# Mutations in a minibinder against a DUF2147 domain-containing protein

The target was a DUF2147 domain-containing protein from Chromatiaceae.

Target sequence: MMRRFRLLGILVLLVPLAAWSAEPSPVGFWLVQDGGAVVRLQEFGGVLNGRTVWMKESSYPSDDPEGRAGKPLLDDFNPNPALREHKRLGLQILSGFVPGDTPGVYSGGQVYNPRDGKTYSGTITLAGKDRLELRGYVVISLLGKTQTWTRVDPAKYGLKP

Starting binder sequence: MSEEEIEEHIDTLLRAYDIVDNFDYDFVPFGLPDSPPPDPPTFEDFEDAGISPDTLAELDRAYREEGMQGVDDMAELRERIREFFRRLRAQ

Computed backbone of the complex, before any changes:
Amino acid sequence: MMRRFRLLGILVLLVPLAAWSAEPSPVGFWLVQDGGAVVRLQEFGGVLNGRTVWMKESSYPSDDPEGRAGKPLLDDFNPNPALREHKRLGLQILSGFVPGDTPGVYSGGQVYNPRDGKTYSGTITLAGKDRLELRGYVVISLLGKTQTWTRVDPAKYGLKP
Amino acid sequence: MSEEEIEEHIDTLLRAYDIVDNFDYDFVPFGLPDSPPPDPPTFEDFEDAGISPDTLAELDRAYREEGMQGVDDMAELRERIREFFRRLRAQ
Repeated sequence: MMRRFRLLGILVLLVPLAAWSAEPSPVGFWLVQDGGAVVRLQEFGGVLNGRTVWMKESSYPSDDPEGRAGKPLLDDFNPNPALREHKRLGLQILSGFVPGDTPGVYSGGQVYNPRDGKTYSGTITLAGKDRLELRGYVVISLLGKTQTWTRVDPAKYGLKP
Repeated sequence: MSEEEIEEHIDTLLRAYDIVDNFDYDFVPFGLPDSPPPDPPTFEDFEDAGISPDTLAELDRAYREEGMQGVDDMAELRERIREFFRRLRAQ
């Protein structure tokens, strides 16, 4: 007659409660406030970055004065001429965000705007699991502007997880 | 800092916000039309309006140290900044 303790039952009792709690994460796919793009946030080495992975308008319009109609939008205002041939779709526009002292706040980051070639200082604040506030500023964070982004399912935009 | 000086800082905050509101810059790179947005304000724009960089730095310190990220109610923001400076005075 063999008596066995179920080792899995003991391991379940030893699993910390934190492993079962839902912690909000900024990683994922985010629809920007005006609906014009989806940005994918990813964390590598403790640093949060963001790339444009979908654009509502990703090509030059039919009336483009430089004859680029239908061609992909480029990073053509970039201050570095060597980077101007890169597409705006796929461009890293958020970089260097690290966890702040407050849970759900990510600071010290930068926001690159290919429409003017300028870089802004940034702070990300999670507002629950499905809302993100991106604050951009030049002078001080108090005098910034805030955009609200909404988490989305990438499949809705033809994107893979 | 006196109560009068605290209220002068609050008045400076309001003037600084009015300056920011007059600049229609867009730091987020999306939307139409695809044209350059206006430039953001600089420290010089605030100095030209009589707002010192030191006062802006003190207001920003209050904002960061009181954890006011995400506060969007101006009345709440002003009261929490008053409380910050009152606490500093008591130290």

All structures and binding effects described here were predicted computationally rather than measured.

## Mutant 1: p.Phe23Gln

The binder loop mutation p.Phe23Gln left predicted binding about the same. Neither phenylalanine nor glutamine made lasting contact with the target, which probably explained the tolerance. The starting design remained the reference, the best design so far and the basis for the next mutant.

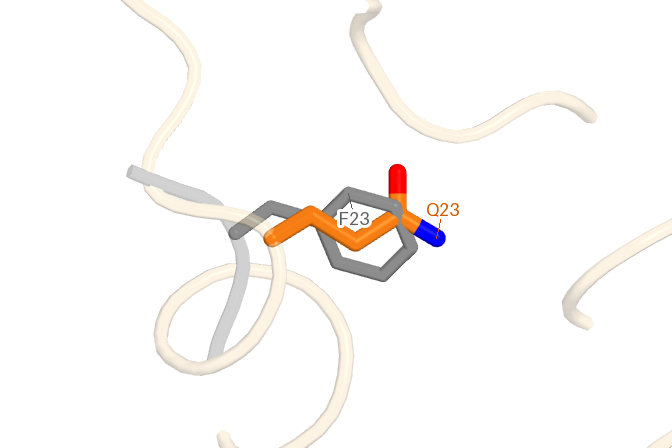
The p.Phe23Gln site, with the old side chain gray and the new one orange; target residues, otherwise blue, are too distant to appear. These views use one predicted model apiece and draw its polar contacts as dashes; some don't hold up in repeat predictions, and the text doesn't count them.

## Mutant 2: p.Phe27Tyr

In the same loop, p.Phe27Tyr was neither favored nor disfavored by the calculation. Tyrosine kept the ring's packing against target Tyr120, Leu134, Gly136, Lys145 and Gln147, and added hydrogen bonds to the backbone of Leu134, Lys145 and Gln147. Lost contact with target Val111 and Arg135, or the cost of burying a hydroxyl, may have cancelled that gain. Phe27 stayed.

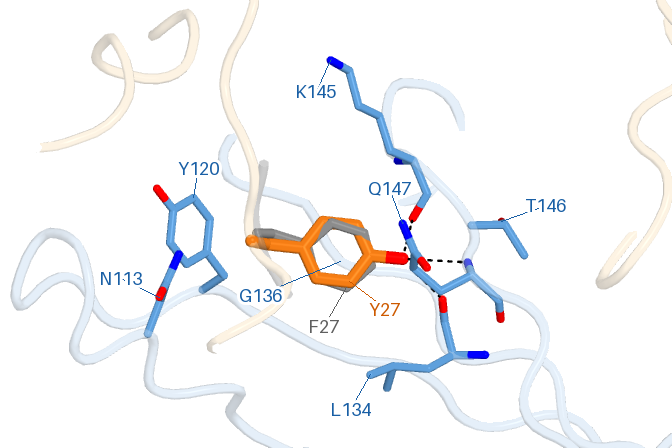
The p.Phe27Tyr site with target Tyr120, Leu134, Gly136, Lys145 and Gln147.

## Mutant 3: p.Tyr17Lys

With p.Tyr17Lys in the binder's first helix, the modelled interaction got stronger. Tyrosine had packed against target Leu142 and Leu143 and hydrogen-bonded to the Leu142 backbone, whereas lysine only grazed Leu143. These reduced contacts did not explain the improvement. The mutant became the reference.

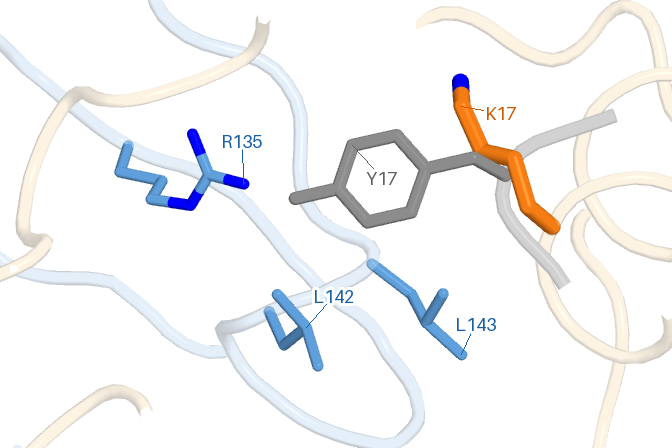
The p.Tyr17Lys site with target Arg135, Leu142 and Leu143.

## Mutant 4: p.Val20Ile

One helical turn further along, p.Val20Ile gave a far poorer predicted binder. Both side chains rested against target Leu143. Elsewhere, binder Phe27 gained contact with target Arg135, while binder Pro36 lost it with target Asp116. The extra carbon may have crowded a snug site, though the contacts hardly accounted for so large a drop. Val20 was retained.

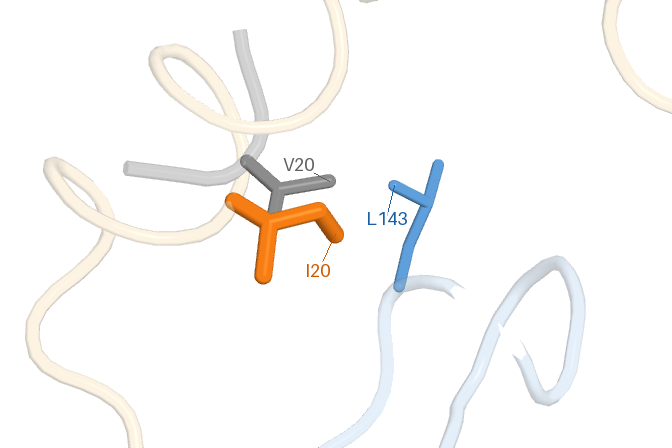
The p.Val20Ile site with target Leu143.

## Mutant 5: p.Lys17Gln

The first-helix mutant p.Lys17Gln was predicted to bind worse than the reference. Glutamine brushed target Leu142 as well as Leu143, but binder Asp60 lost its hydrogen bond to the backbone of target Ser141, and binder Asp72 came near the similarly charged target Glu133. Lysine was kept. Its advantage over both tyrosine and glutamine suggested a role for positive charge, although it formed no salt bridge with the target.

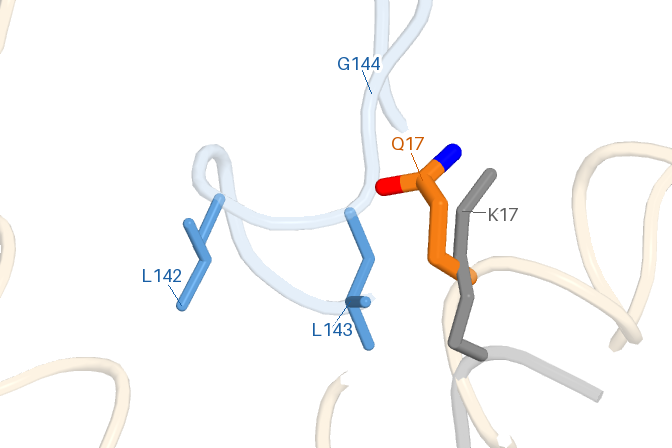
The p.Lys17Gln site with target Leu142, Leu143 and Gly144.

## Mutant 6: p.Asp72Trp

The calculation disfavored p.Asp72Trp, in the loop after the binder's third helix. A salt bridge with target Arg135 gave way to tryptophan packing against that arginine. Binder Leu56 also lost contact with target Ile140, and binder Asp60 lost its hydrogen bonds to target Ser141. The bulky ring apparently could not repay these losses, so Asp72 remained.

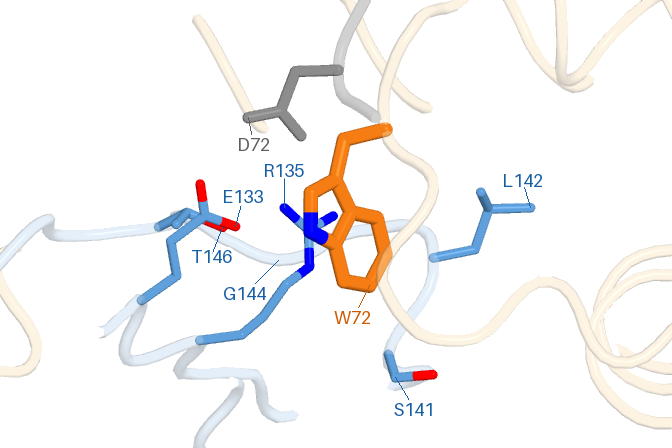
The p.Asp72Trp site with target Glu133, Arg135, Ser141 and Leu142.

## Mutant 7: p.Asp26Asn

The modelled interaction got weaker with the binder loop mutation p.Asp26Asn. Its backbone still hydrogen-bonded to target Asn113, but the neutral amide gave up a salt bridge with target Arg115. Binder Val28 also lost a backbone hydrogen bond to Arg115, and binder Phe30 lost contact with target Trp149. Because the two side chains are similar in shape, charge probably mattered in this pose. The mutation was dropped.

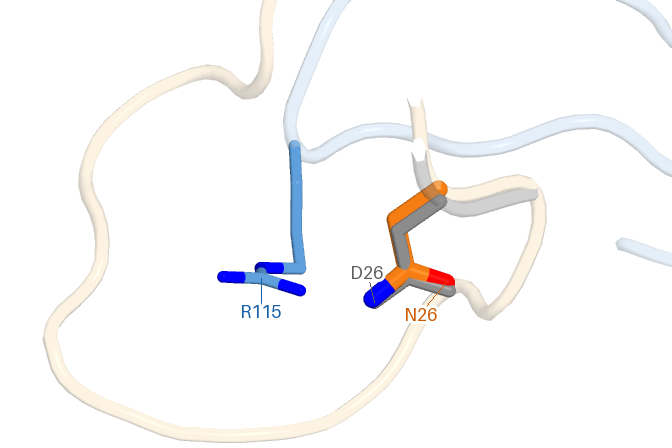
The p.Asp26Asn site with target Arg115.

## Mutant 8: p.Phe27Asn

At the next loop position, the p.Phe27Asn mutant was expected to be a much weaker binder. Phenylalanine had lain across target Val111, Tyr120, Leu134, Gly136, Lys145 and Gln147. The mutant could not be placed reliably, so its contacts were unknown. A small polar amide plausibly suited this patch poorly, and the reference was unchanged.

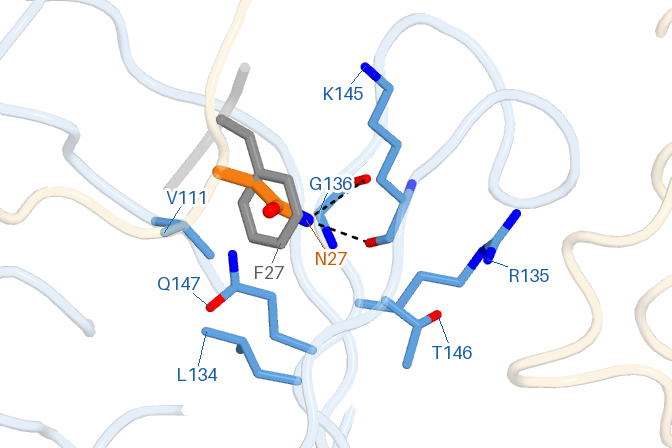
The p.Phe27Asn site with target Val111, Leu134, Gly136, Lys145 and Gln147.

## Mutant 9: p.Tyr25Phe

Removing a hydroxyl from the binder loop through p.Tyr25Phe produced a poorer predicted binder. Both residues packed against target Tyr120 and Lys145 and hydrogen-bonded to Lys145 through their backbone, while binder Phe27 gained contact with target Arg135. The contacts offered no clear cause for the decline. Tyr25 stayed.

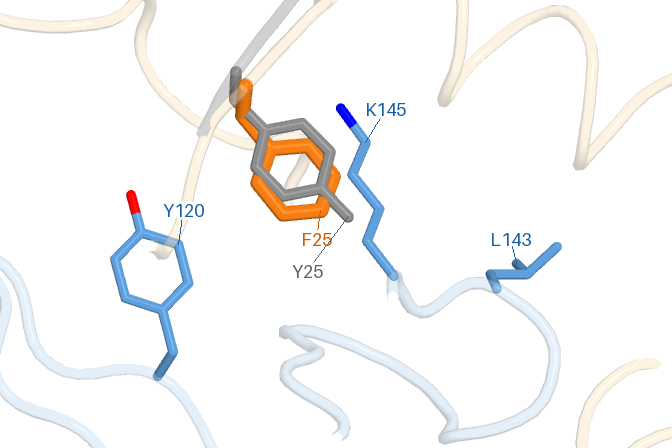
The p.Tyr25Phe site with target Tyr120, Leu143 and Lys145.

## Mutant 10: p.Phe23Gln

Made on the reference carrying Lys17, the loop mutation p.Phe23Gln was favored by the calculation. Phenylalanine had only skimmed target Lys145, whereas the glutamine's backbone hydrogen-bonded to it, and the binder shifted on the target. Binder Lys17 now packed against target Leu142, and binder Val20 gained contact with target Gly144 and a backbone hydrogen bond to Lys145. In exchange, binder Tyr25 lost its packing against target Tyr120 and its bond to Lys145, and binder Phe27 left target Val111.

This mutant became the reference. Since the same mutation had been neutral in the starting design, its benefit seemed to depend on Lys17 and the new pose.

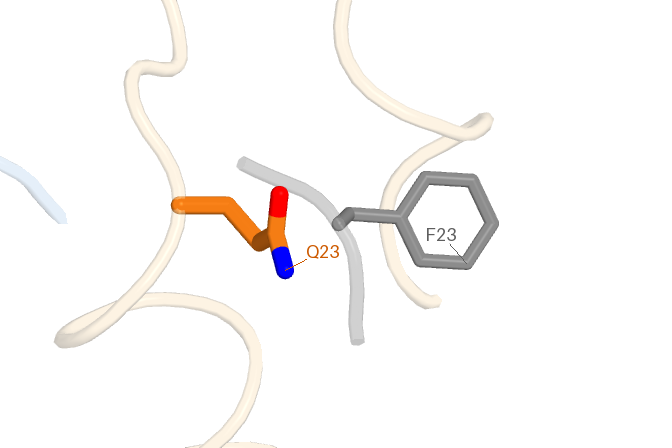
The p.Phe23Gln site, with the old binder laid onto the new pose and no target residue near enough to draw.

## Mutant 11: p.Phe27Val

The loop mutant p.Phe27Val was predicted to bind about as well as the reference. Phenylalanine had contacted target Tyr120, Gly136, Tyr137, Val138, Gly144 and Lys145, while valine scarcely reached Gln147. The pose moved again, costing binder Val20 its bond to Lys145. However, binder Asp39 formed a salt bridge with target Lys118, binder Pro40 packed against that lysine, and binder Leu77 met target Leu142. These gains may have offset the missing ring. Phe27 was kept.

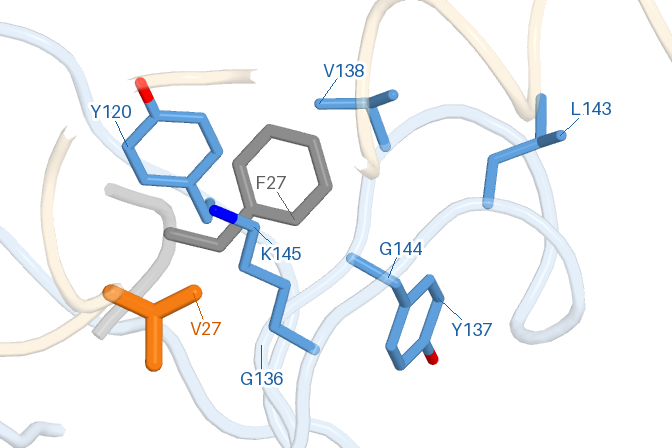
The p.Phe27Val site with target Tyr120, Gly136, Tyr137, Val138, Gly144 and Lys145.

## Mutant 12: p.Glu65Ser

In the binder's third helix, p.Glu65Ser weakened the modelled interaction. Glutamate had sat near the negatively charged target Asp101, and serine made no persistent contact. The binder also repositioned: its Tyr25 regained target Tyr120 and the bond to Lys145, but its Lys17 left target Leu142, and its Val20 lost target Gly144 and Lys145. The rearrangement may have outweighed any relief from repulsion. Glu65 remained.

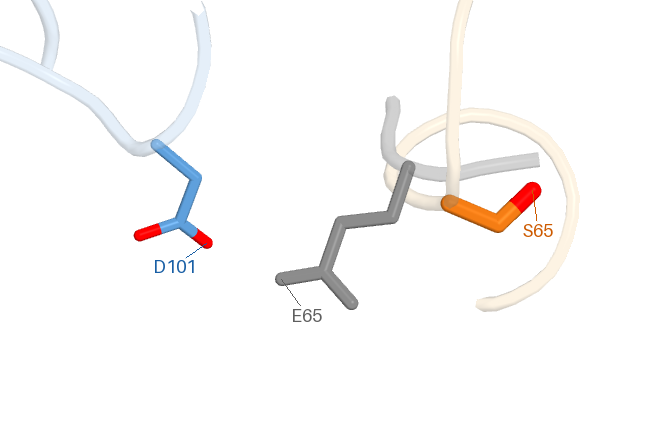
The p.Glu65Ser site with target Asp101.

## Mutant 13: p.Pro40Leu

The mutation p.Pro40Leu, in the loop before the binder's second helix, yielded a better predicted binder. Leucine packed against target Val138, as proline had. Further away, binder Tyr25 gained hydrogen bonds to target Asn113, Asp116 and Lys145, while binder Val20 and Asp21 lost backbone bonds to Lys145 and binder Asp26 lost a bond to Asn113. Releasing proline's backbone constraint may have let the loop settle more favorably. This mutant became the reference.

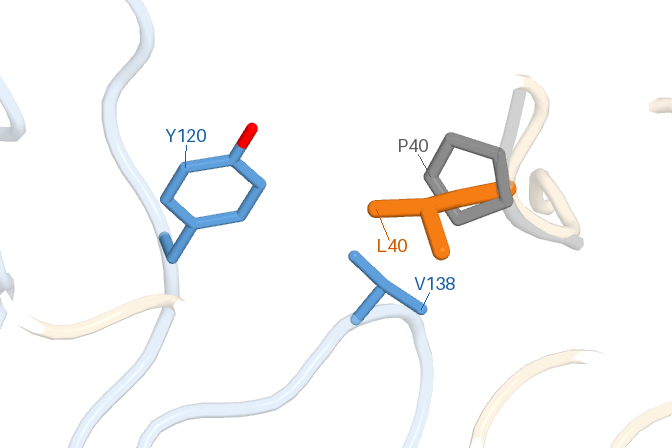
The p.Pro40Leu site with target Tyr120 and Val138.

## Mutant 14: p.Phe43Glu

Predicted binding was essentially unchanged by p.Phe43Glu in the binder's second helix. Phenylalanine had packed against target Val139, which glutamate touched only lightly. That packing seemingly contributed little, perhaps because binder Phe46 also covered Val139. The mutation was not carried forward.

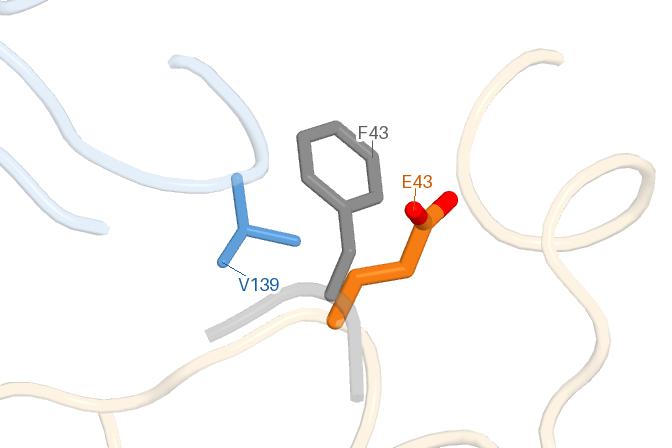
The p.Phe43Glu site with target Val139.

## Mutant 15: p.Asp26Gly

The calculation was indifferent to the binder loop mutation p.Asp26Gly. Aspartate had packed against and hydrogen-bonded to target Gln147. Glycine instead made a backbone hydrogen bond to target Asn113, as did binder Val28. A backbone bond to target Lys145 passed from binder Tyr25 to Asp21, and packing against target Val138 passed from binder Leu40 to Phe27. Asp26 already lacked its salt bridge to target Arg115 in this reference, which may explain why its charge had become dispensable. The reference stood.

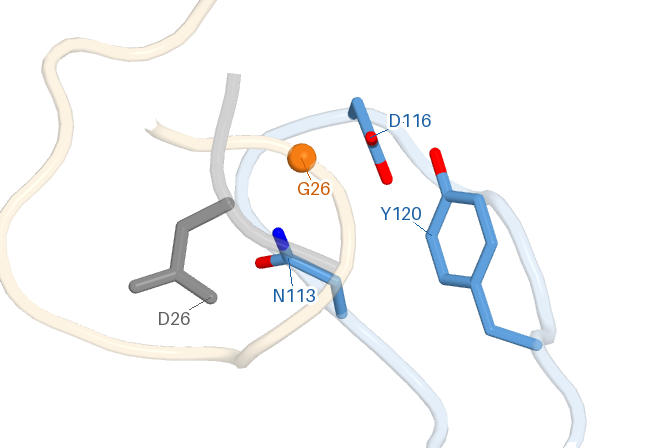
The p.Asp26Gly site, with the old binder laid onto the new pose beside target Asn113, Asp116 and Tyr120.

## The final design: p.Tyr17Lys + p.Phe23Gln + p.Pro40Leu

Mutant 13 ranked highest in the series and was predicted to bind far better than the starting design, with a confidently modelled interface.

Final binder sequence: MSEEEIEEHIDTLLRAKDIVDNQDYDFVPFGLPDSPPPDLPTFEDFEDAGISPDTLAELDRAYREEGMQGVDDMAELRERIREFFRRLRAQ

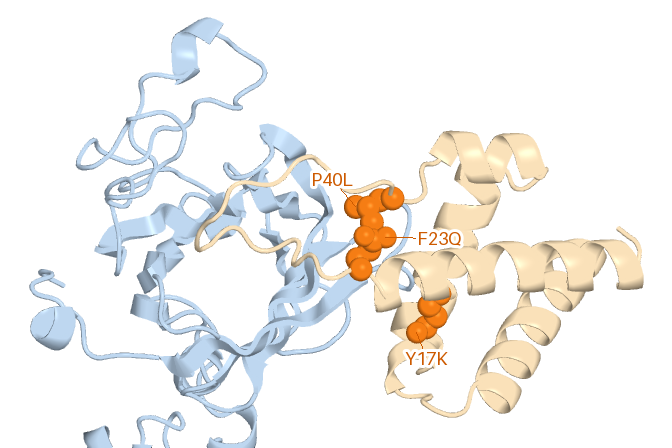
The final complex, with the target pale blue, the binder pale orange and the side chains from p.Tyr17Lys + p.Phe23Gln + p.Pro40Leu as orange spheres.

## What the predictions favored against this target

The predictions favored a binder loop that laid nonpolar side chains across the target's strands: Phe27 against target Tyr120 and Gly136, Val28 against Leu134, Pro29 against Ile93, and Phe30 against Val32, Val39 and Trp149. Hydrogen bonds accompanied this packing, from binder Tyr25 to target Asn113, Asp116 and Tyr120, and from the binder Gln23 backbone to target Lys145.

The largely hydrophobic target loop from Val138 to Leu143 was covered by binder Ala16, Val20, Leu40, Phe46, Leu56, Leu59 and Tyr63, with binder Asp60 hydrogen-bonding to target Ser141. Many of these interface positions were never varied, so their roles rested on modelled contacts alone.

Among the binder positions tested, the calculation preferred lysine at 17, valine at 20, tyrosine at 25, leucine at 40, acidic residues at 65 and 72, and glutamine at 23 once Lys17 was present. The clearest things to avoid were the bulkier isoleucine at 20 and the small, polar asparagine at 27. Loss of the charge at 26 or the ring at 27 was tolerated only with different replacements in later poses, so preferences at these positions could not be assumed to transfer between backgrounds.